A nanobody against a Rhodococcus three-helix bundle protein

The site on this target, a three-helix bundle dimerization domain-containing protein from Rhodococcus, poses a problem of mixed chemistry. Phenylalanines and a leucine lie exposed among acidic and basic side chains, so a binder has to cover greasy surface while accommodating charges of both signs.

Target sequence: MGKKKDDADSKEAAALSDIAAAIKNDFPHLTDDDVAAMIARAREDFYNRPIRDFIPLFVERRIRAQLTNQKE

Starting nanobody: QVQLVESGGGLVQAGGSLRLSCAASGSTSGLDVMGWYRQAPGKQRELVAAITGRDSTLYGDFVKGRFTISRGNAKNTVYLQMNSLSVEDTAVYYCAAVTFYTDTDYDVYWGQGTQVTVSS

Every structure here is computed, and every verdict on binding is a prediction drawn from the modeled interface, with nothing measured. Numbering runs sequentially along each chain and follows no antibody scheme.

At the start, binder Val33, Ala50 and Val98 cover target Phe54, while framework Tyr37 hydrogen-bonds to target Asp53. CDR2 lies against target Leu57, and CDR3 reaches across target Phe58 and Phe46. Each candidate is made from the best design so far, the incumbent, and all changes are to the binder.

1. Ser56 to Thr adds a methyl to a CDR2 residue that hydrogen-bonds to target Glu60. Predicted affinity is essentially unchanged, and the starting design stays. Threonine keeps the bond and rests against the glutamate, while binder Asp103 loses its salt bridge to target Arg62.

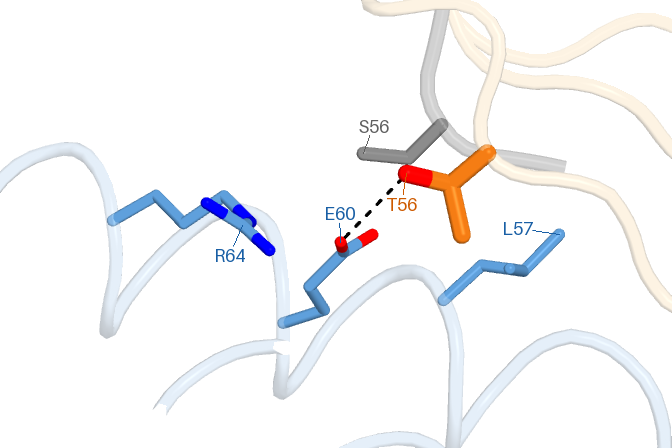
Ser56 to Thr, with the old side chain in gray, the new one in orange, and target Leu57, Glu60 and Arg64 in blue. In every panel, a dashed line is a polar contact in that particular model; the text counts only contacts that most of the models share.

2. Asp103 to Pro replaces the CDR3 carboxylate that pairs with target Arg62. The candidate ranks higher and becomes the incumbent. Proline contacts target Glu72, and binder Arg54 gains a hydrogen bond to target Gln70. The ring may restrain the loop in a useful shape, repaying the lost salt bridge.

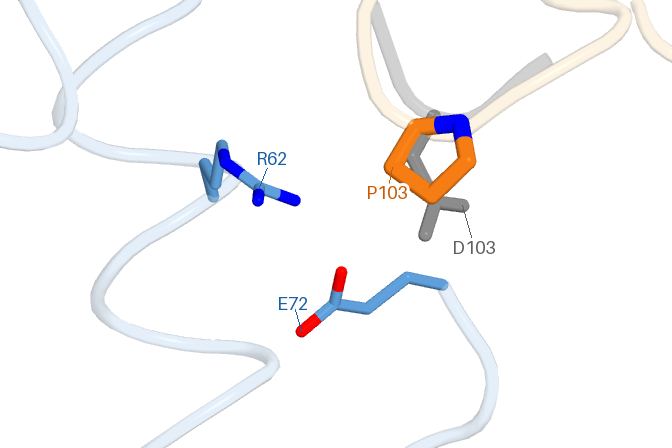
Asp103 to Pro, beside target Arg62 and Glu72.

3. Asp32 to Trp, Thr57 to Trp and Tyr106 to Trp arrive together. In CDR1, Asp32 forms a salt bridge with target Arg61; in CDR2, Thr57 grazes target Leu57; in CDR3, Tyr106 lies against target Phe46 and Phe58. Predicted affinity decreases sharply, and the complex cannot be modeled reliably. Three indoles may be too bulky, but no single change can be blamed.

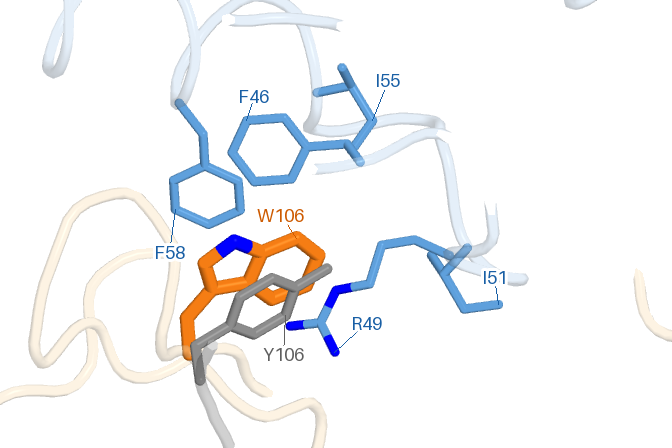
Tyr106 to Trp, with target Phe46, Arg49, Ile51, Ile55 and Phe58.

4. Leu58 to His puts a polar ring where CDR2 meets target Pro56 and Leu57. This one ranks lower. Histidine keeps the leucine contact and hydrogen-bonds to target Glu60, but leaves the proline, and framework contacts around target Asp53 rearrange. The new bond apparently cannot replace a good nonpolar fit.

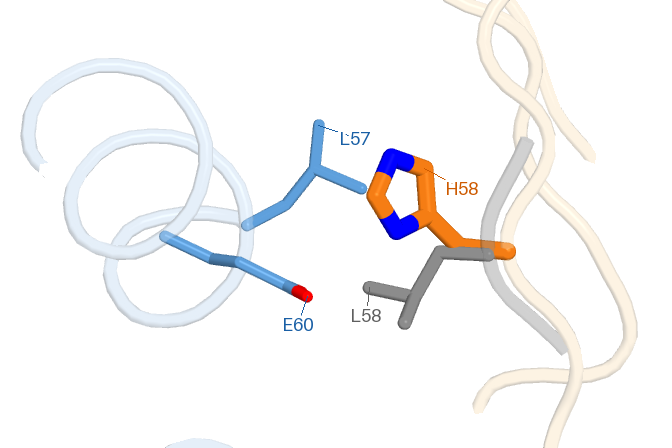
Leu58 to His near target Leu57 and Glu60, with the old binder laid onto the new pose.

5. Leu58 to Met offers the same target pair, Pro56 and Leu57, an unbranched hydrophobic chain. Predicted affinity decreases. Both contacts survive, and binder Ala96 even reaches target Phe54, so the contacts do not explain the loss. Perhaps the more flexible methionine costs more to hold in place.

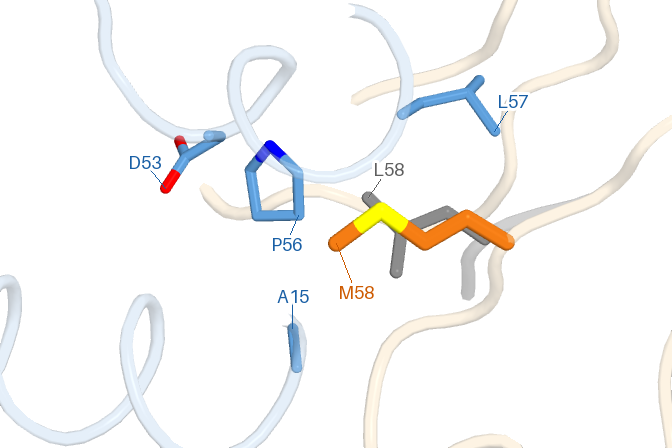
Leu58 to Met, among target Ala15, Asp53, Pro56 and Leu57.

6. Ser56 to Thr returns on the Pro103 incumbent, where the serine only brushes target Leu57, Glu60 and Arg64. The ranking is about level, so serine stays. Threonine fits against the leucine and glutamate and hydrogen-bonds to the latter, but these added contacts bring no clear benefit.

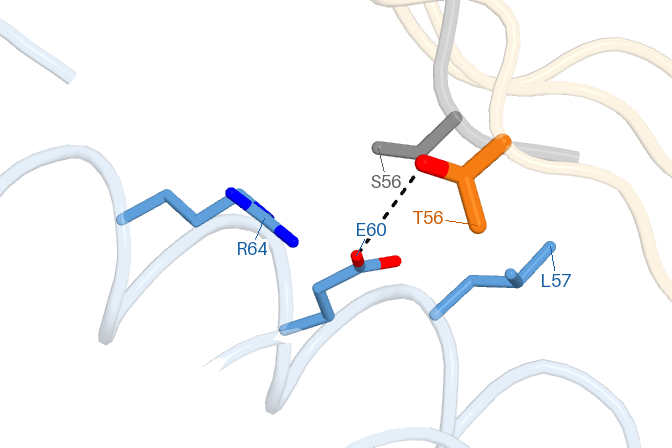
Ser56 to Thr, facing target Leu57, Glu60 and Arg64.

7. Asp32 to Gln neutralizes and lengthens the side chain paired with target Arg61. The candidate ranks below the incumbent. A hydrogen bond replaces the salt bridge, and CDR3 contacts shift: binder Tyr106 gains some, but Phe100 loses target Arg61 and Thr104 loses its backbone hydrogen bond with target Arg49. The charge pair probably helps set the whole pose.

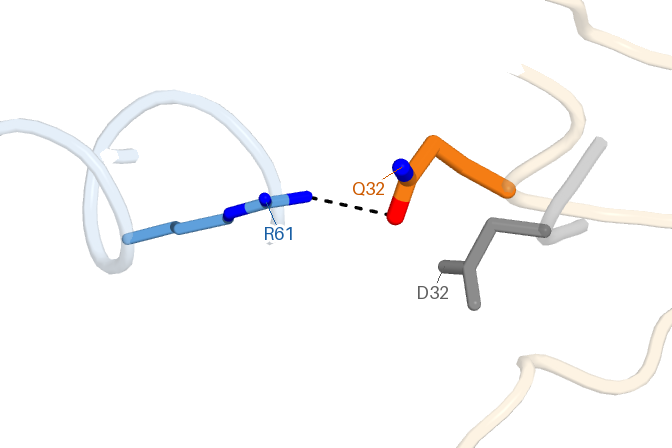
Asp32 to Gln at target Arg61, with the old binder laid onto the new pose.

8. Phe100 to Arg, Thr104 to Val and Asp105 to Asn remodel CDR3. Phe100 covers target Phe58 and Arg61. Thr104 touches target Asp45, Phe46 and Arg62 and makes the backbone hydrogen bond with target Arg49, which also pairs with binder Asp105. Together the changes decrease predicted affinity. Arg100 finds a salt bridge with target Glu72 but sits near the like charge of target Arg61, and both polar links to target Arg49 disappear. Any of these costs could contribute.

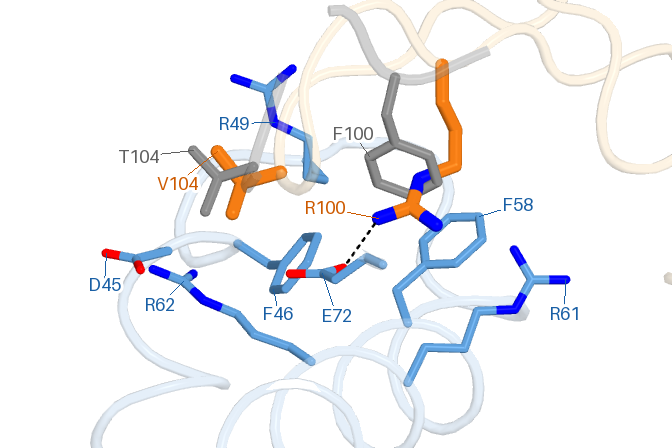
Thr104 to Val and Phe100 to Arg, with target Asp45, Phe46, Arg49, Phe58, Arg61, Arg62 and Glu72.

9. Leu58 to Gly, Asp105 to Lys and Tyr106 to His alter, respectively, the contact with target Pro56 and Leu57, the salt bridge to target Arg49, and the aromatic contact with target Phe46 and Phe58. The candidate ranks far lower, with no dependable bound arrangement. Lost hydrophobic surface and charge repulsion are plausible causes that cannot be separated here.

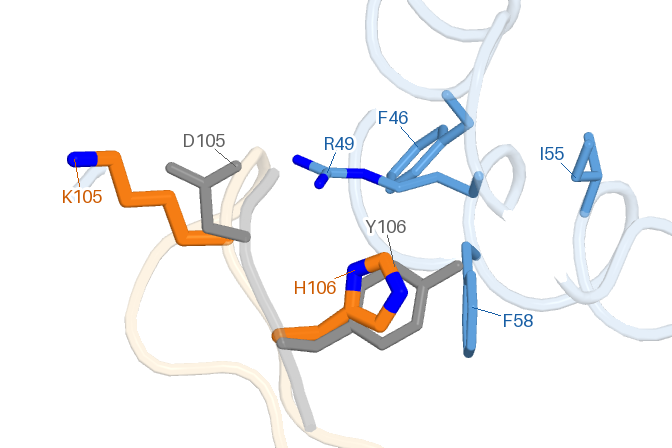
Tyr106 to His and Asp105 to Lys, near target Phe46, Arg49, Ile55 and Phe58.

10. Thr52 to Ser removes a methyl from a CDR2 residue lying against target Leu57. Predicted affinity increases greatly, making this the incumbent. Serine still touches that leucine, binder Val33 now joins it, and binder Arg54 meets target Arg64. The smaller side chain probably lets the neighboring loops settle closer to the helix.

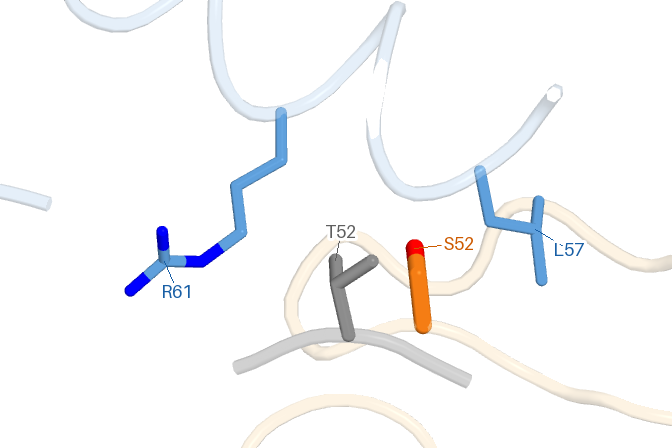
Thr52 to Ser, with target Leu57 and Arg61.

11. Pro103 to Leu exchanges the ring touching target Glu72 for a larger, freer side chain. It ranks lower. Leucine only skims target Phe46, Arg61 and Arg62, and binder Tyr106 loses a contact with target Arg49. This suggests that proline's shape matters more than its hydrophobicity.

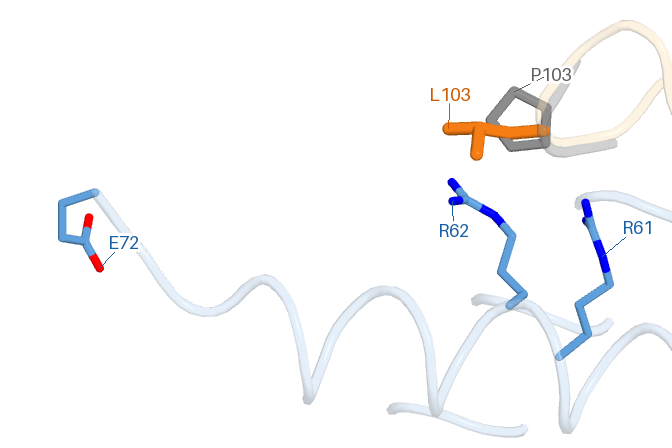
Pro103 to Leu, beside target Arg61, Arg62 and Glu72.

12. Val33 to Ile, Pro103 to Asp and Thr104 to Ile come as a set. Val33 sits on target Phe54, Leu57 and Phe58, Pro103 on target Glu72, and Thr104 on target Asp45, Phe46 and Arg62. A large decrease in predicted affinity follows. Both isoleucines retain their predecessors' contacts, while Asp103 trades the glutamate for a backbone hydrogen bond with target Arg61. The contacts hardly account for so large a drop; crowding and a looser loop are possibilities.

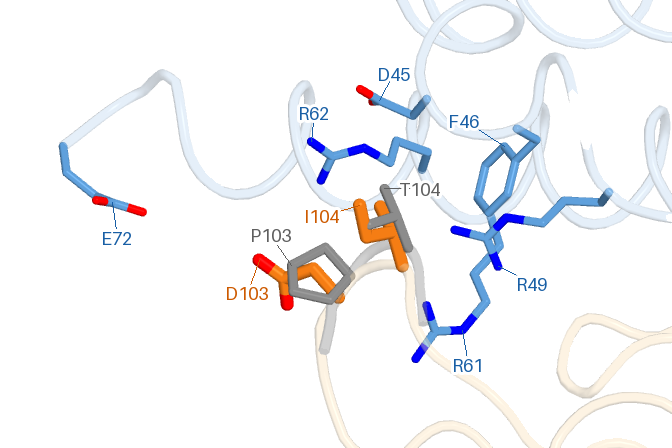
Thr104 to Ile and Pro103 to Asp, with target Asp45, Phe46, Arg49, Arg61, Arg62 and Glu72.

13. Thr104 to Glu brings a negative charge to the position touching target Asp45, Phe46 and Arg62. Predicted affinity decreases. Glutamate makes a salt bridge with the arginine, but approaches the aspartate and gives up the phenylalanine. With target charges of both signs so close, repulsion and lost packing seem to outweigh the attraction.

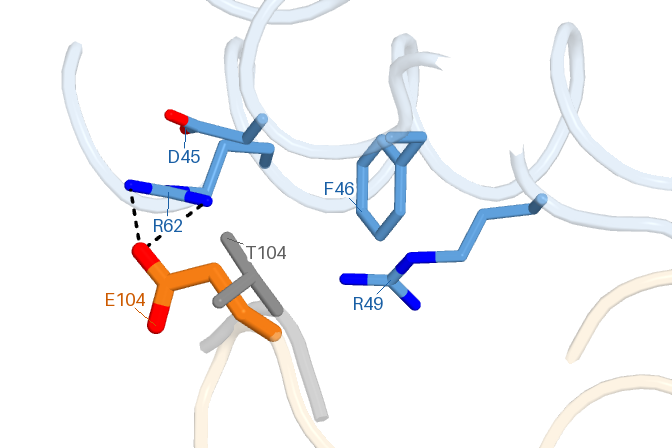
Thr104 to Glu, among target Asp45, Phe46, Arg49 and Arg62.

14. Asp55 to Gly and Ser56 to Thr in CDR2 accompany Asp107 to Thr in CDR3. Neither aspartate has a persistent target contact, and the serine hydrogen-bonds to target Glu60. The candidate ranks higher and takes over as incumbent. Thr56 keeps that bond and lies against target Leu57 and Glu60, and binder Arg54 gains a salt bridge to the same glutamate. Gly55 and Thr107 make no lasting contact. Since Ser56 to Thr alone is neutral in earlier designs, removing the acids or freeing the backbone may help, but the credit belongs to the set.

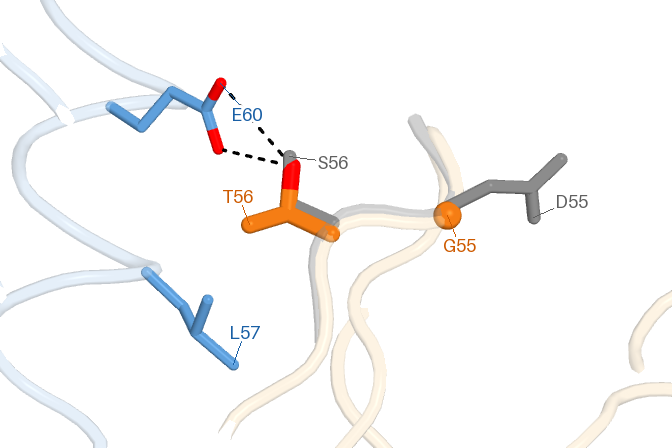
Ser56 to Thr and Asp55 to Gly, near target Leu57 and Glu60.

15. Phe100 to Glu swaps the ring lying on target Phe58 and Arg61 for a carboxylate. Predicted affinity decreases steeply. Glutamate still touches the phenylalanine and forms salt bridges with target Arg61 and Arg62, but binder Pro103 changes partners and Thr104 loses target Phe46. Aromatic packing is probably worth more here than ion pairs, which must pay to shed water.

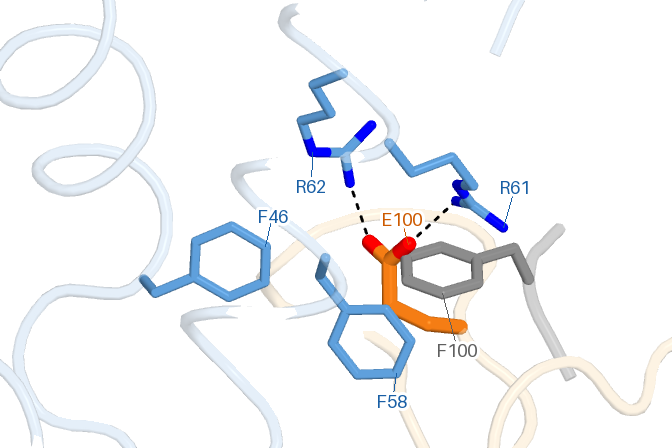
Phe100 to Glu, with target Phe46, Phe58, Arg61 and Arg62.

16. Ile51 to Leu and Thr56 to Ser in CDR2 combine with Val108 to Trp in CDR3. Binder Ile51 and Val108 only graze target Leu57 and Phe54, respectively, while Thr56 engages target Leu57 and Glu60. The result ranks lower. Tryptophan reaches target Ile51 and Phe54, Leu51 remains marginal, and Ser56 keeps only its hydrogen bond. Lost CDR2 packing or the indole's bulk could be responsible, though neither is isolated.

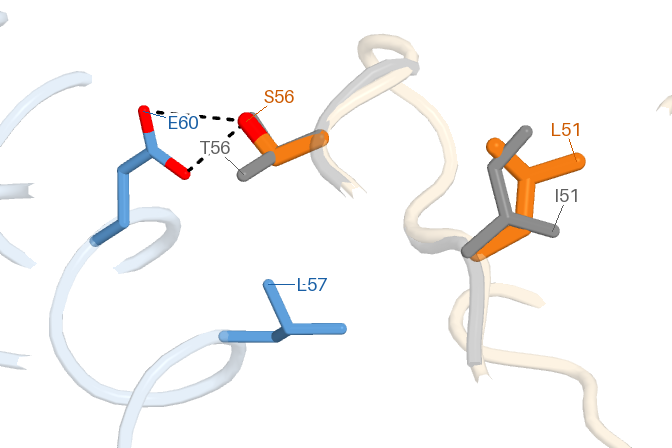
Thr56 to Ser and Ile51 to Leu, beside target Leu57 and Glu60.

The best design is candidate 14, which carries Thr52 to Ser, Asp55 to Gly, Ser56 to Thr, Asp103 to Pro and Asp107 to Thr. It ranks far higher than the start, and its interface is modeled with confidence.

Final sequence: QVQLVESGGGLVQAGGSLRLSCAASGSTSGLDVMGWYRQAPGKQRELVAAISGRGTTLYGDFVKGRFTISRGNAKNTVYLQMNSLSVEDTAVYYCAAVTFYTPTDYTVYWGQGTQVTVSS

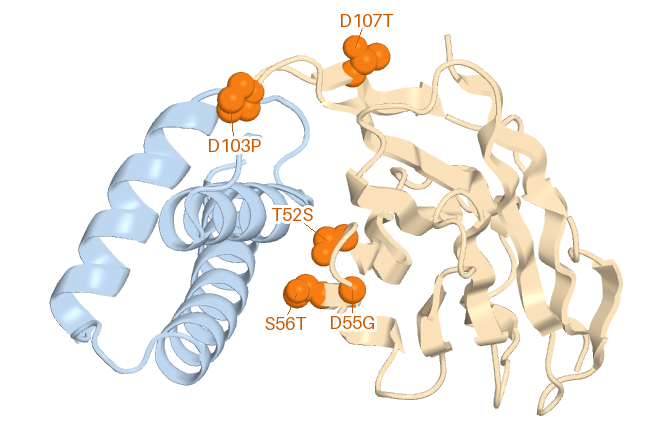
The final complex, with the target in pale blue, the binder in pale orange, and side chains that differ from the start as orange spheres.

The predictions favor a closely fitted nonpolar center. Binder Val33, Ala50 and Val98 cover target Phe54, Phe100 and Tyr106 bring aromatic rings to target Phe58 and its neighbors, and Leu58 suits target Pro56 and Leu57 better than histidine or methionine does. The clearest single gains come from a small serine at binder position 52 and a proline at 103.

Around that center, they favor an acid at binder position 32 facing target Arg61, and a small neutral threonine at 104 between opposite charges. Binder Arg54 and Thr56 engage target Glu60, and binder Tyr37 holds target Asp53, although the arginine and tyrosine are never varied. The models argue against charge at binder position 100 or 104, adding several bulky rings at once, and giving up fitted hydrophobic contact for an extra hydrogen bond or salt bridge.